Reshaping a small helical binder for a cupin protein

The target is a quercetin dioxygenase-like cupin family protein from Granulicella arctica, and its sequence here may be just one domain. The binding site lies mostly on beta strands, with a few loops alongside, and mixes hydrophobic side chains with polar and charged ones.

Target sequence: MTVTFLQSRHETNGCLDAFEVTLPPHVGSLVPRFHRDYEETVLGIDGITTWTVEGRQIQVCPGEQLVIPPGALHAFINLHEQAARVLCIHTPGIIGPEYFDELALVMEADGPTDYAAVGAVMARYGIIPATF

The starting design is a 63-residue minibinder, with two helices and a connecting loop meeting the target: MTRLEELKAELDATLNEYAERAREARKKGLYALEDGKNGGPTKEEVKEIIRLMLEIEEEEKKQ

Modelled complex:
Amino acid sequence: MTVTFLQSRHETNGCLDAFEVTLPPHVGSLVPRFHRDYEETVLGIDGITTWTVEGRQIQVCPGEQLVIPPGALHAFINLHEQAARVLCIHTPGIIGPEYFDELALVMEADGPTDYAAVGAVMARYGIIPATF
Amino acid sequence: MTRLEELKAELDATLNEYAERAREARKKGLYALEDGKNGGPTKEEVKEIIRLMLEIEEEEKKQ
């Protein structure tokens, strides 16, 4: 999974984060989550992503959008054999590139994945996992 | 300004207009909906954002 920021809370004085996510085949969210303090708008750029939002399954095709309000439990996956691309826009900009940098450090540490540390990083940025 | 700089500025302006509209709706306790209601992006904004992203990508390949 690759994340590329177009704009962040730093350039926008906290107004938004906008970042592109590239999902390889069969890659998705680690666990279902909700966002405590921000809305996420997902725009389909290329390929198809499959989302579950509050128990409903929704596909996001190129040119389509999905709005995930704060508090809505959601997960995503690329069920197809081609990489998919989406733009994620957060309003306001809470997580910034720092979230992904911290998460990468925890995920790249030696040994088994430390899911408590993953959950702690997520919670610091208002991303609340449903379970581990 | 280079073409790349112009494209990025246009994308930034579009994103900022959307973000400001969304912020105002959220102050009123309104959640975004598709098609530009309650501070969500309009269909025209979505098309423009996607077009600009793709044009920026092509322009960067020339760098």

All structures and binding effects here are model predictions, and experiments might show something different. Each mutant makes one swap in the baseline, the best design so far.

The first mutant puts leucine in place of the binder's Asp12, a first-helix residue that hydrogen-bonds to target Gln7. Once this swap is introduced, predicted binding is neither tighter nor weaker, so Asp12 stays. Leucine still rests against Gln7 without the hydrogen bond, which suggests that bond contributes little.

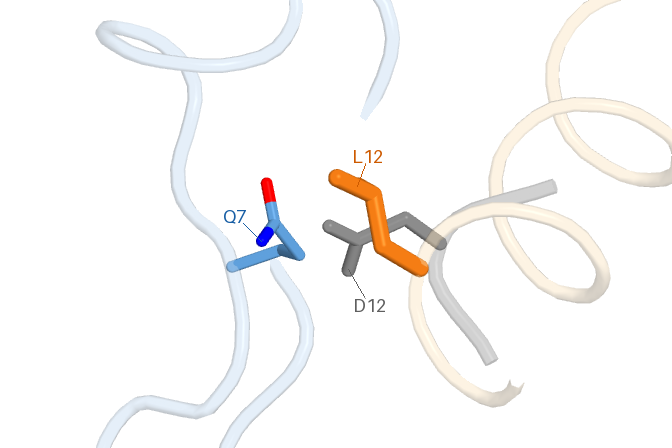
Leucine in place of Asp12 beside target Gln7, with the old side chain gray, the new one orange and the target's residues blue. These views use one predicted model apiece and draw its polar contacts as dashes; the text follows the consensus of the predictions, so the two can differ.

Next comes histidine in place of Met53, which reaches from the second helix to target Leu6, Glu20, Ile45 and Leu87. The computed effect is improved binding, and this becomes the baseline. Histidine gives up Leu87 but keeps the others and hydrogen-bonds to Glu20, whose carboxylate probably prefers a polar ring to methionine. Elsewhere, binder Glu34 gains packing and a backbone hydrogen bond with target Val67, and binder Ile50 reaches target Leu43, while binder Pro41 leaves target Thr41.

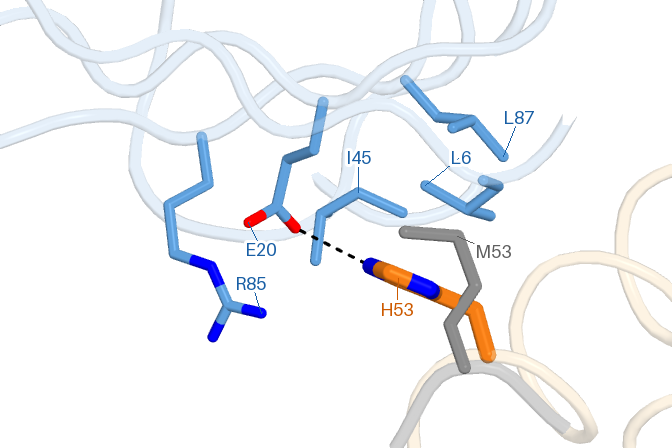
Histidine in place of Met53, with target Leu6, Glu20, Ile45, Arg85 and Leu87.

In the binder's loop, valine goes in place of Leu33, which only grazes target Val67. Per the model, binding moves neither up nor down, and leucine remains. Valine's contact is just as faint, so a smaller aliphatic side chain seems to serve equally well.

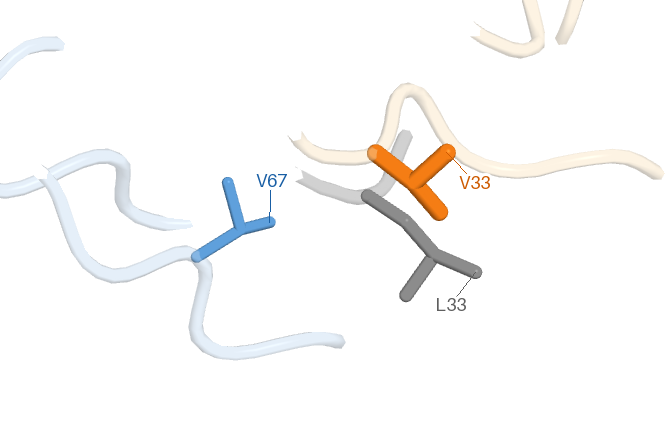
Valine in place of Leu33, near target Val67.

On the first helix, histidine in place of Asn16 alters a residue that brushes target Thr12 and Leu16. This renders the binder stickier in the prediction, and the swap is carried forward. Histidine makes only light contact with target Cys15 and Leu16, too little to explain the gain.

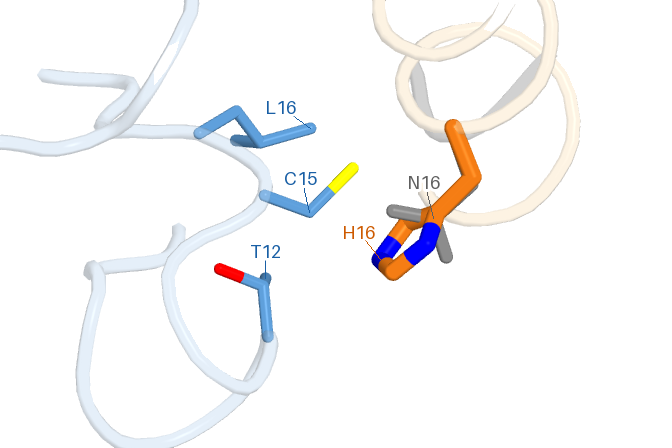
Histidine in place of Asn16, with target Thr12, Cys15 and Leu16.

Another mutant has leucine in place of Ile50, a second-helix residue lying against target Leu43, Ile45 and Gly63. With it, the design becomes a weaker predicted binder, so isoleucine stays. The Ile45 contact disappears, and binder Glu57 ends up near target Glu20, a like charge. The two side chains are the same size, so where they branch probably matters here.

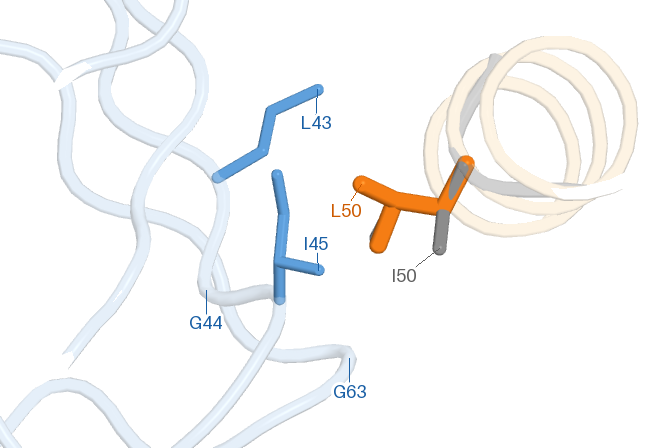
Leucine in place of Ile50, with target Leu43, Gly44, Ile45 and Gly63.

Next door, methionine goes in place of Ile49, which leans on target Leu43. Modelled binding is reduced, and the swap is dropped. Methionine keeps Leu43 and even reaches target Ile89, so lost contact is not the explanation. Holding a flexible, unbranched chain still may cost more than its reach earns.

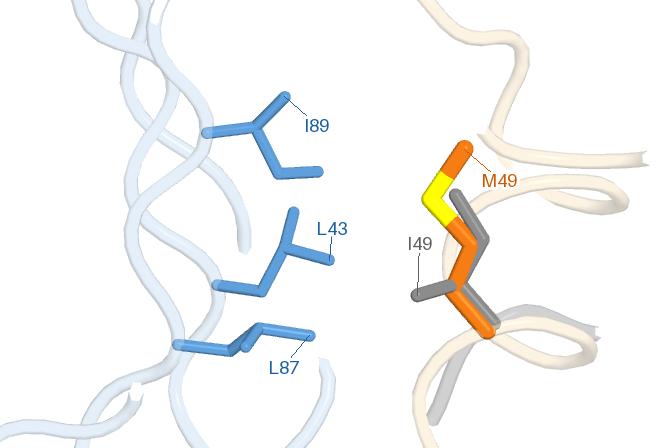
Methionine in place of Ile49, with target Leu43, Leu87 and Ile89.

Back in the loop, leucine in place of Pro41 changes a residue whose backbone hydrogen-bonds to target Gln65. Predicted binding moves sharply upward, giving a new baseline. Leucine preserves that bond and adds packing against target Leu43. It likely helps by covering more of a hydrophobic side chain that the binder's second helix already contacts.

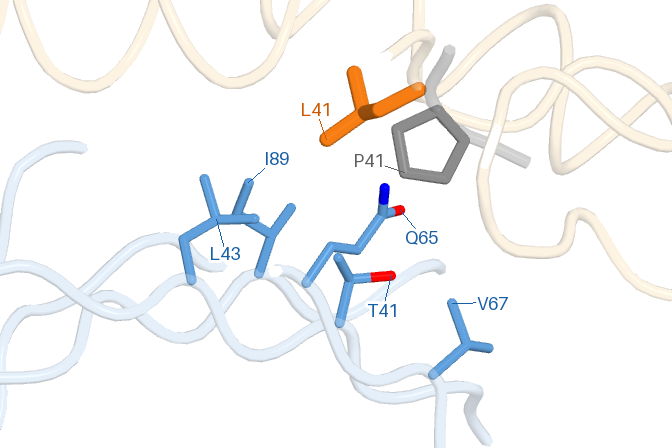
Leucine in place of Pro41, with target Thr41, Leu43, Gln65, Val67 and Ile89.

Leucine also goes in place of Asp35, a loop residue that skims target Gln65. This makes the binder far less sticky in the model, so aspartate is retained. Leucine finds no lasting partner. Binder Glu34 loses Gln65 and its hydrogen bond to target Val67, while binder Tyr18 shifts its packing from target Thr91 to Thr41. Aspartate may support the loop shape that positions its neighbor.

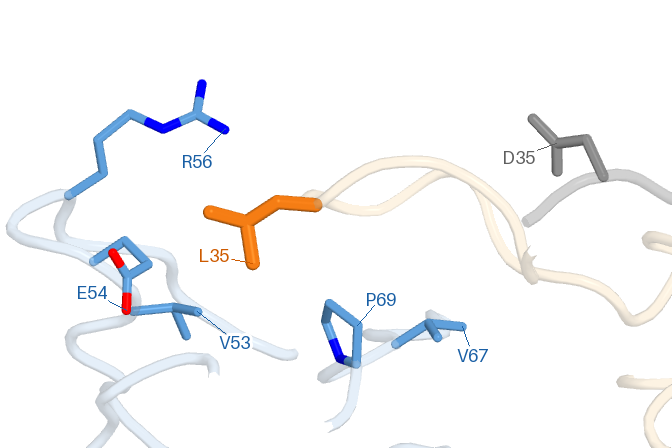
Leucine in place of Asp35, with the old binder laid onto the new pose and target Val53, Glu54, Arg56, Val67 and Pro69 drawn.

Aspartate in place of the binder's own Glu20 shortens a first-helix side chain that hardly meets target Cys15. Afterward, computed binding is no tighter or weaker, and the baseline stands. Aspartate has no consistent target contact, though binder His16 now rests on target Thr12. The position appears peripheral.

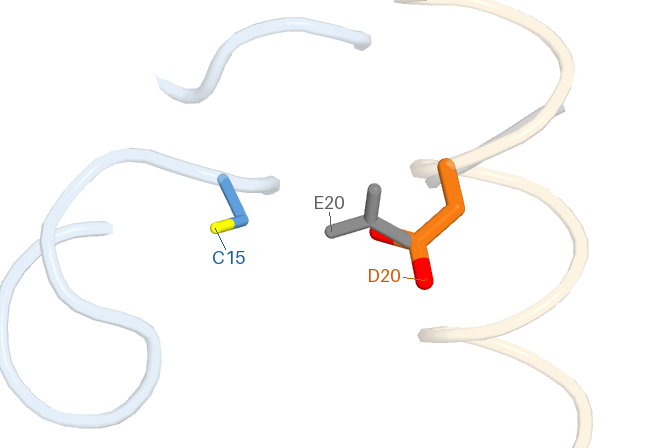
Aspartate in place of the binder's Glu20, near target Cys15.

On the same helix, methionine goes in place of Leu15, which now sits against target Ile89. Predicted binding is comparable to the baseline, and leucine is kept. Methionine holds Ile89 and adds target Ala18, so either hydrophobic side chain seems adequate.

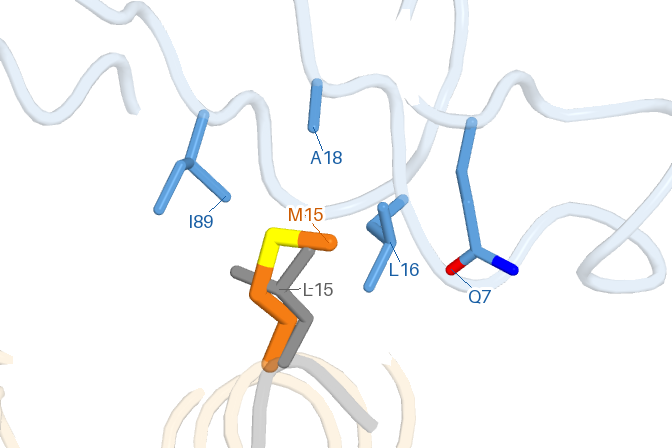
Methionine in place of Leu15, with target Gln7, Leu16, Ala18 and Ile89.

Further along, tyrosine in place of Ala22 enlarges a residue nestled against target Thr91. According to the model, binding moves downward, and the mutant is set aside. Tyrosine keeps Thr91, hydrogen-bonds to its backbone and reaches target Glu39, which binder Tyr31 also picks up. But binder Ala19 loses target Leu16, hinting that the ring props the helix away from the surface.

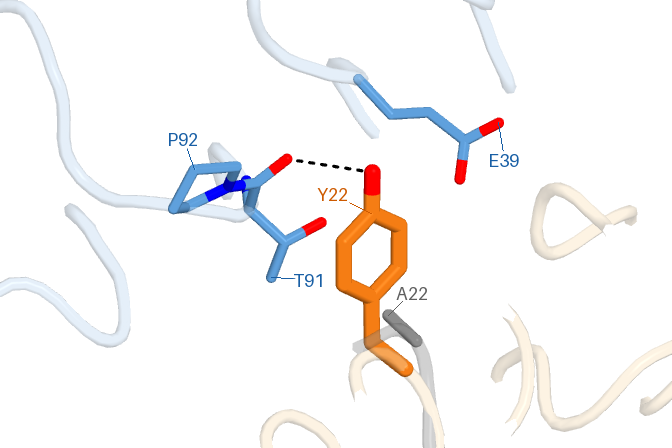
Tyrosine in place of Ala22, with target Glu39, Thr91 and Pro92.

One helical turn back, leucine goes in place of Ala19, whose methyl group meets target Leu16. The swap leaves the binder much less sticky in the prediction, so alanine stays. Leucine contacts target Cys15 instead. Binder Asp12 loses its packing with target Gln7, and binder Leu15 and Tyr18 both lose target Ile89. The extra bulk probably keeps the helix from seating closely.

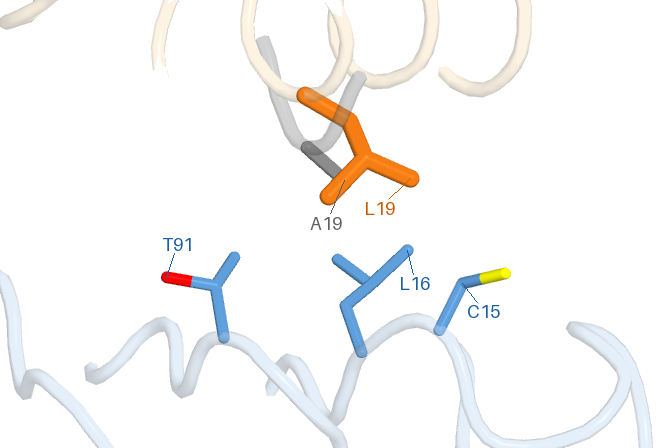
Leucine in place of Ala19, with target Cys15, Leu16 and Thr91.

Returning to the loop, tyrosine in place of Leu33 changes a residue now in faint contact with target Gln65 and Val67. Once it is introduced, the design is a far weaker predicted binder and is not kept. Tyrosine only brushes Val67, and binder Glu34 loses both its packing and its hydrogen bond there. Since valine is tolerated, the large ring may be what disturbs the loop.

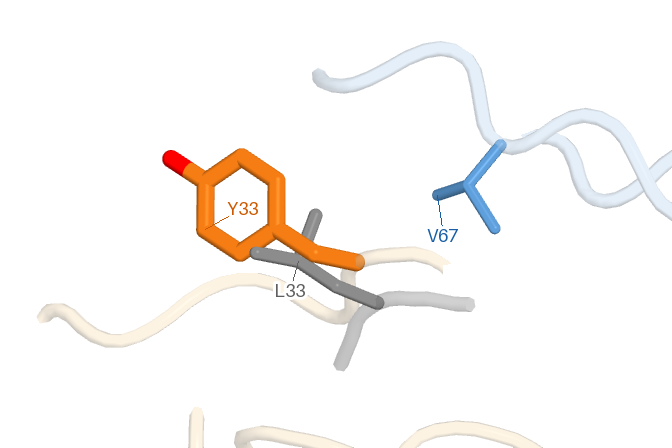
Tyrosine in place of Leu33, near target Val67.

On the second helix, leucine goes in place of Ile49, again testing the contact with target Leu43. The computed effect on binding is negligible, and isoleucine remains. Leucine maintains that contact, while binder Leu15 gains target Ala18. Taken with the methionine mutant, this suggests the position prefers a branched aliphatic side chain.

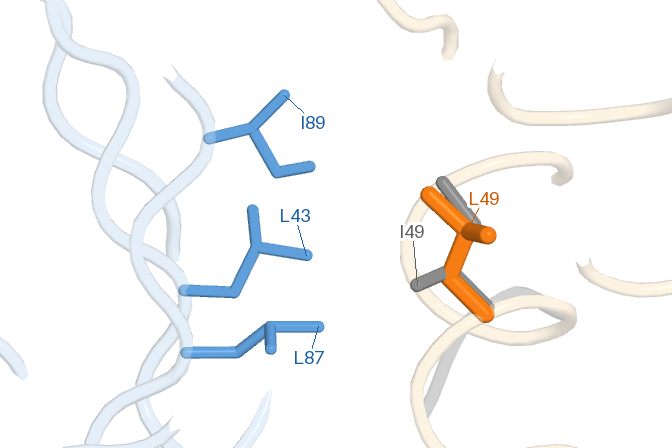
Leucine in place of Ile49, with target Leu43, Leu87 and Ile89.

Tyrosine in place of Ala32 alters a loop residue that now just skirts target Glu39 and Val67. Modelled binding falls steeply, so the baseline holds. The ring lands on target Pro69 and binder Arg26 hydrogen-bonds to the backbone of target Asp37, but binder Glu34 loses target Gln65. Making room for the ring may shift the binder into a poorer fit.

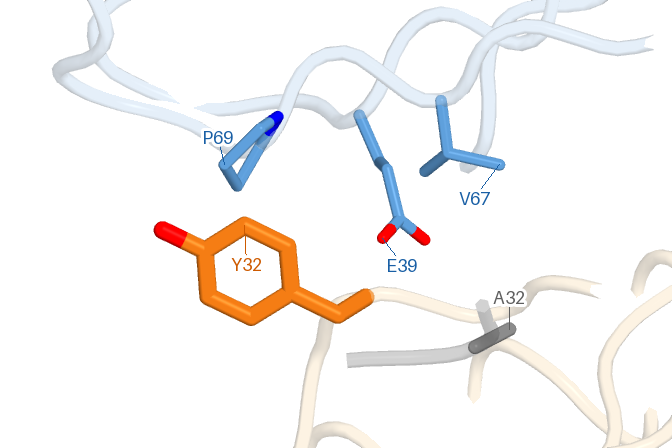
Tyrosine in place of Ala32, with the old binder laid onto the new pose and target Glu39, Val67 and Pro69 drawn.

Tyrosine also goes in place of Glu34, the loop residue that lies against target Gln65 and Val67 and hydrogen-bonds to the Val67 backbone. This renders the binder far less sticky in the model, and glutamate stays. Tyrosine retains all those interactions and adds target Leu66, so the contacts leave the drop unexplained.

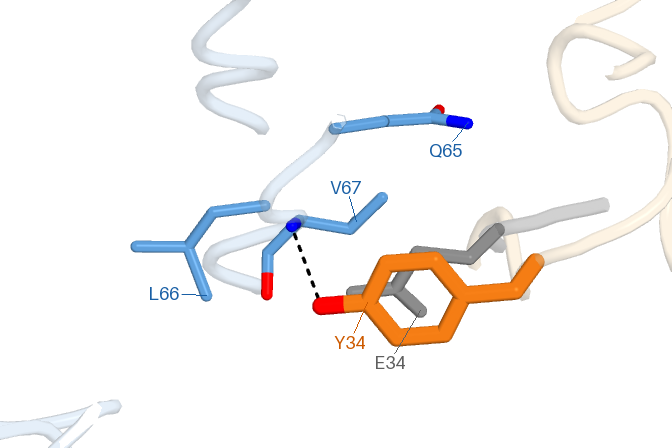
Tyrosine in place of Glu34, with target Gln65, Leu66 and Val67.

The best design overall combines histidine in place of Met53, histidine in place of Asn16 and leucine in place of Pro41. It is predicted to bind far better than the start, with a confidently modelled interface.

Final sequence: MTRLEELKAELDATLHEYAERAREARKKGLYALEDGKNGGLTKEEVKEIIRLHLEIEEEEKKQ

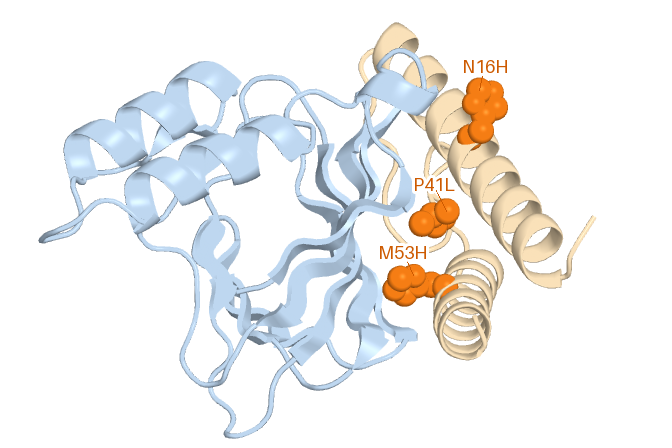
The whole final complex, with the target pale blue, the binder pale orange and the side chains that differ from the start as orange spheres.

For this target, the predictions favor branched hydrophobic side chains around its Leu43 and Ile45: leucine at binder position 41, isoleucine or leucine at 49, and isoleucine at 50. Beside that patch, they favor binder His53 as a hydrogen-bond partner for target Glu20. Along the first helix, they favor histidine at 16, leucine or methionine at 15 against target Ile89, and small alanines at 19 and 22. Binder Tyr18, on target Thr41, Ile89 and Thr91, and binder Glu57, salt-bridged to target Arg85, also carry the modelled interface, though neither is tested by a swap.

In the loop, the predictions favor keeping Glu34 against target Gln65 and Val67, with Asp35 beside it. They argue against tyrosine at binder positions 32 to 34, leucine at 35, methionine at 49, and bulk where the first helix lies close to the target, even when the larger side chain makes new contacts.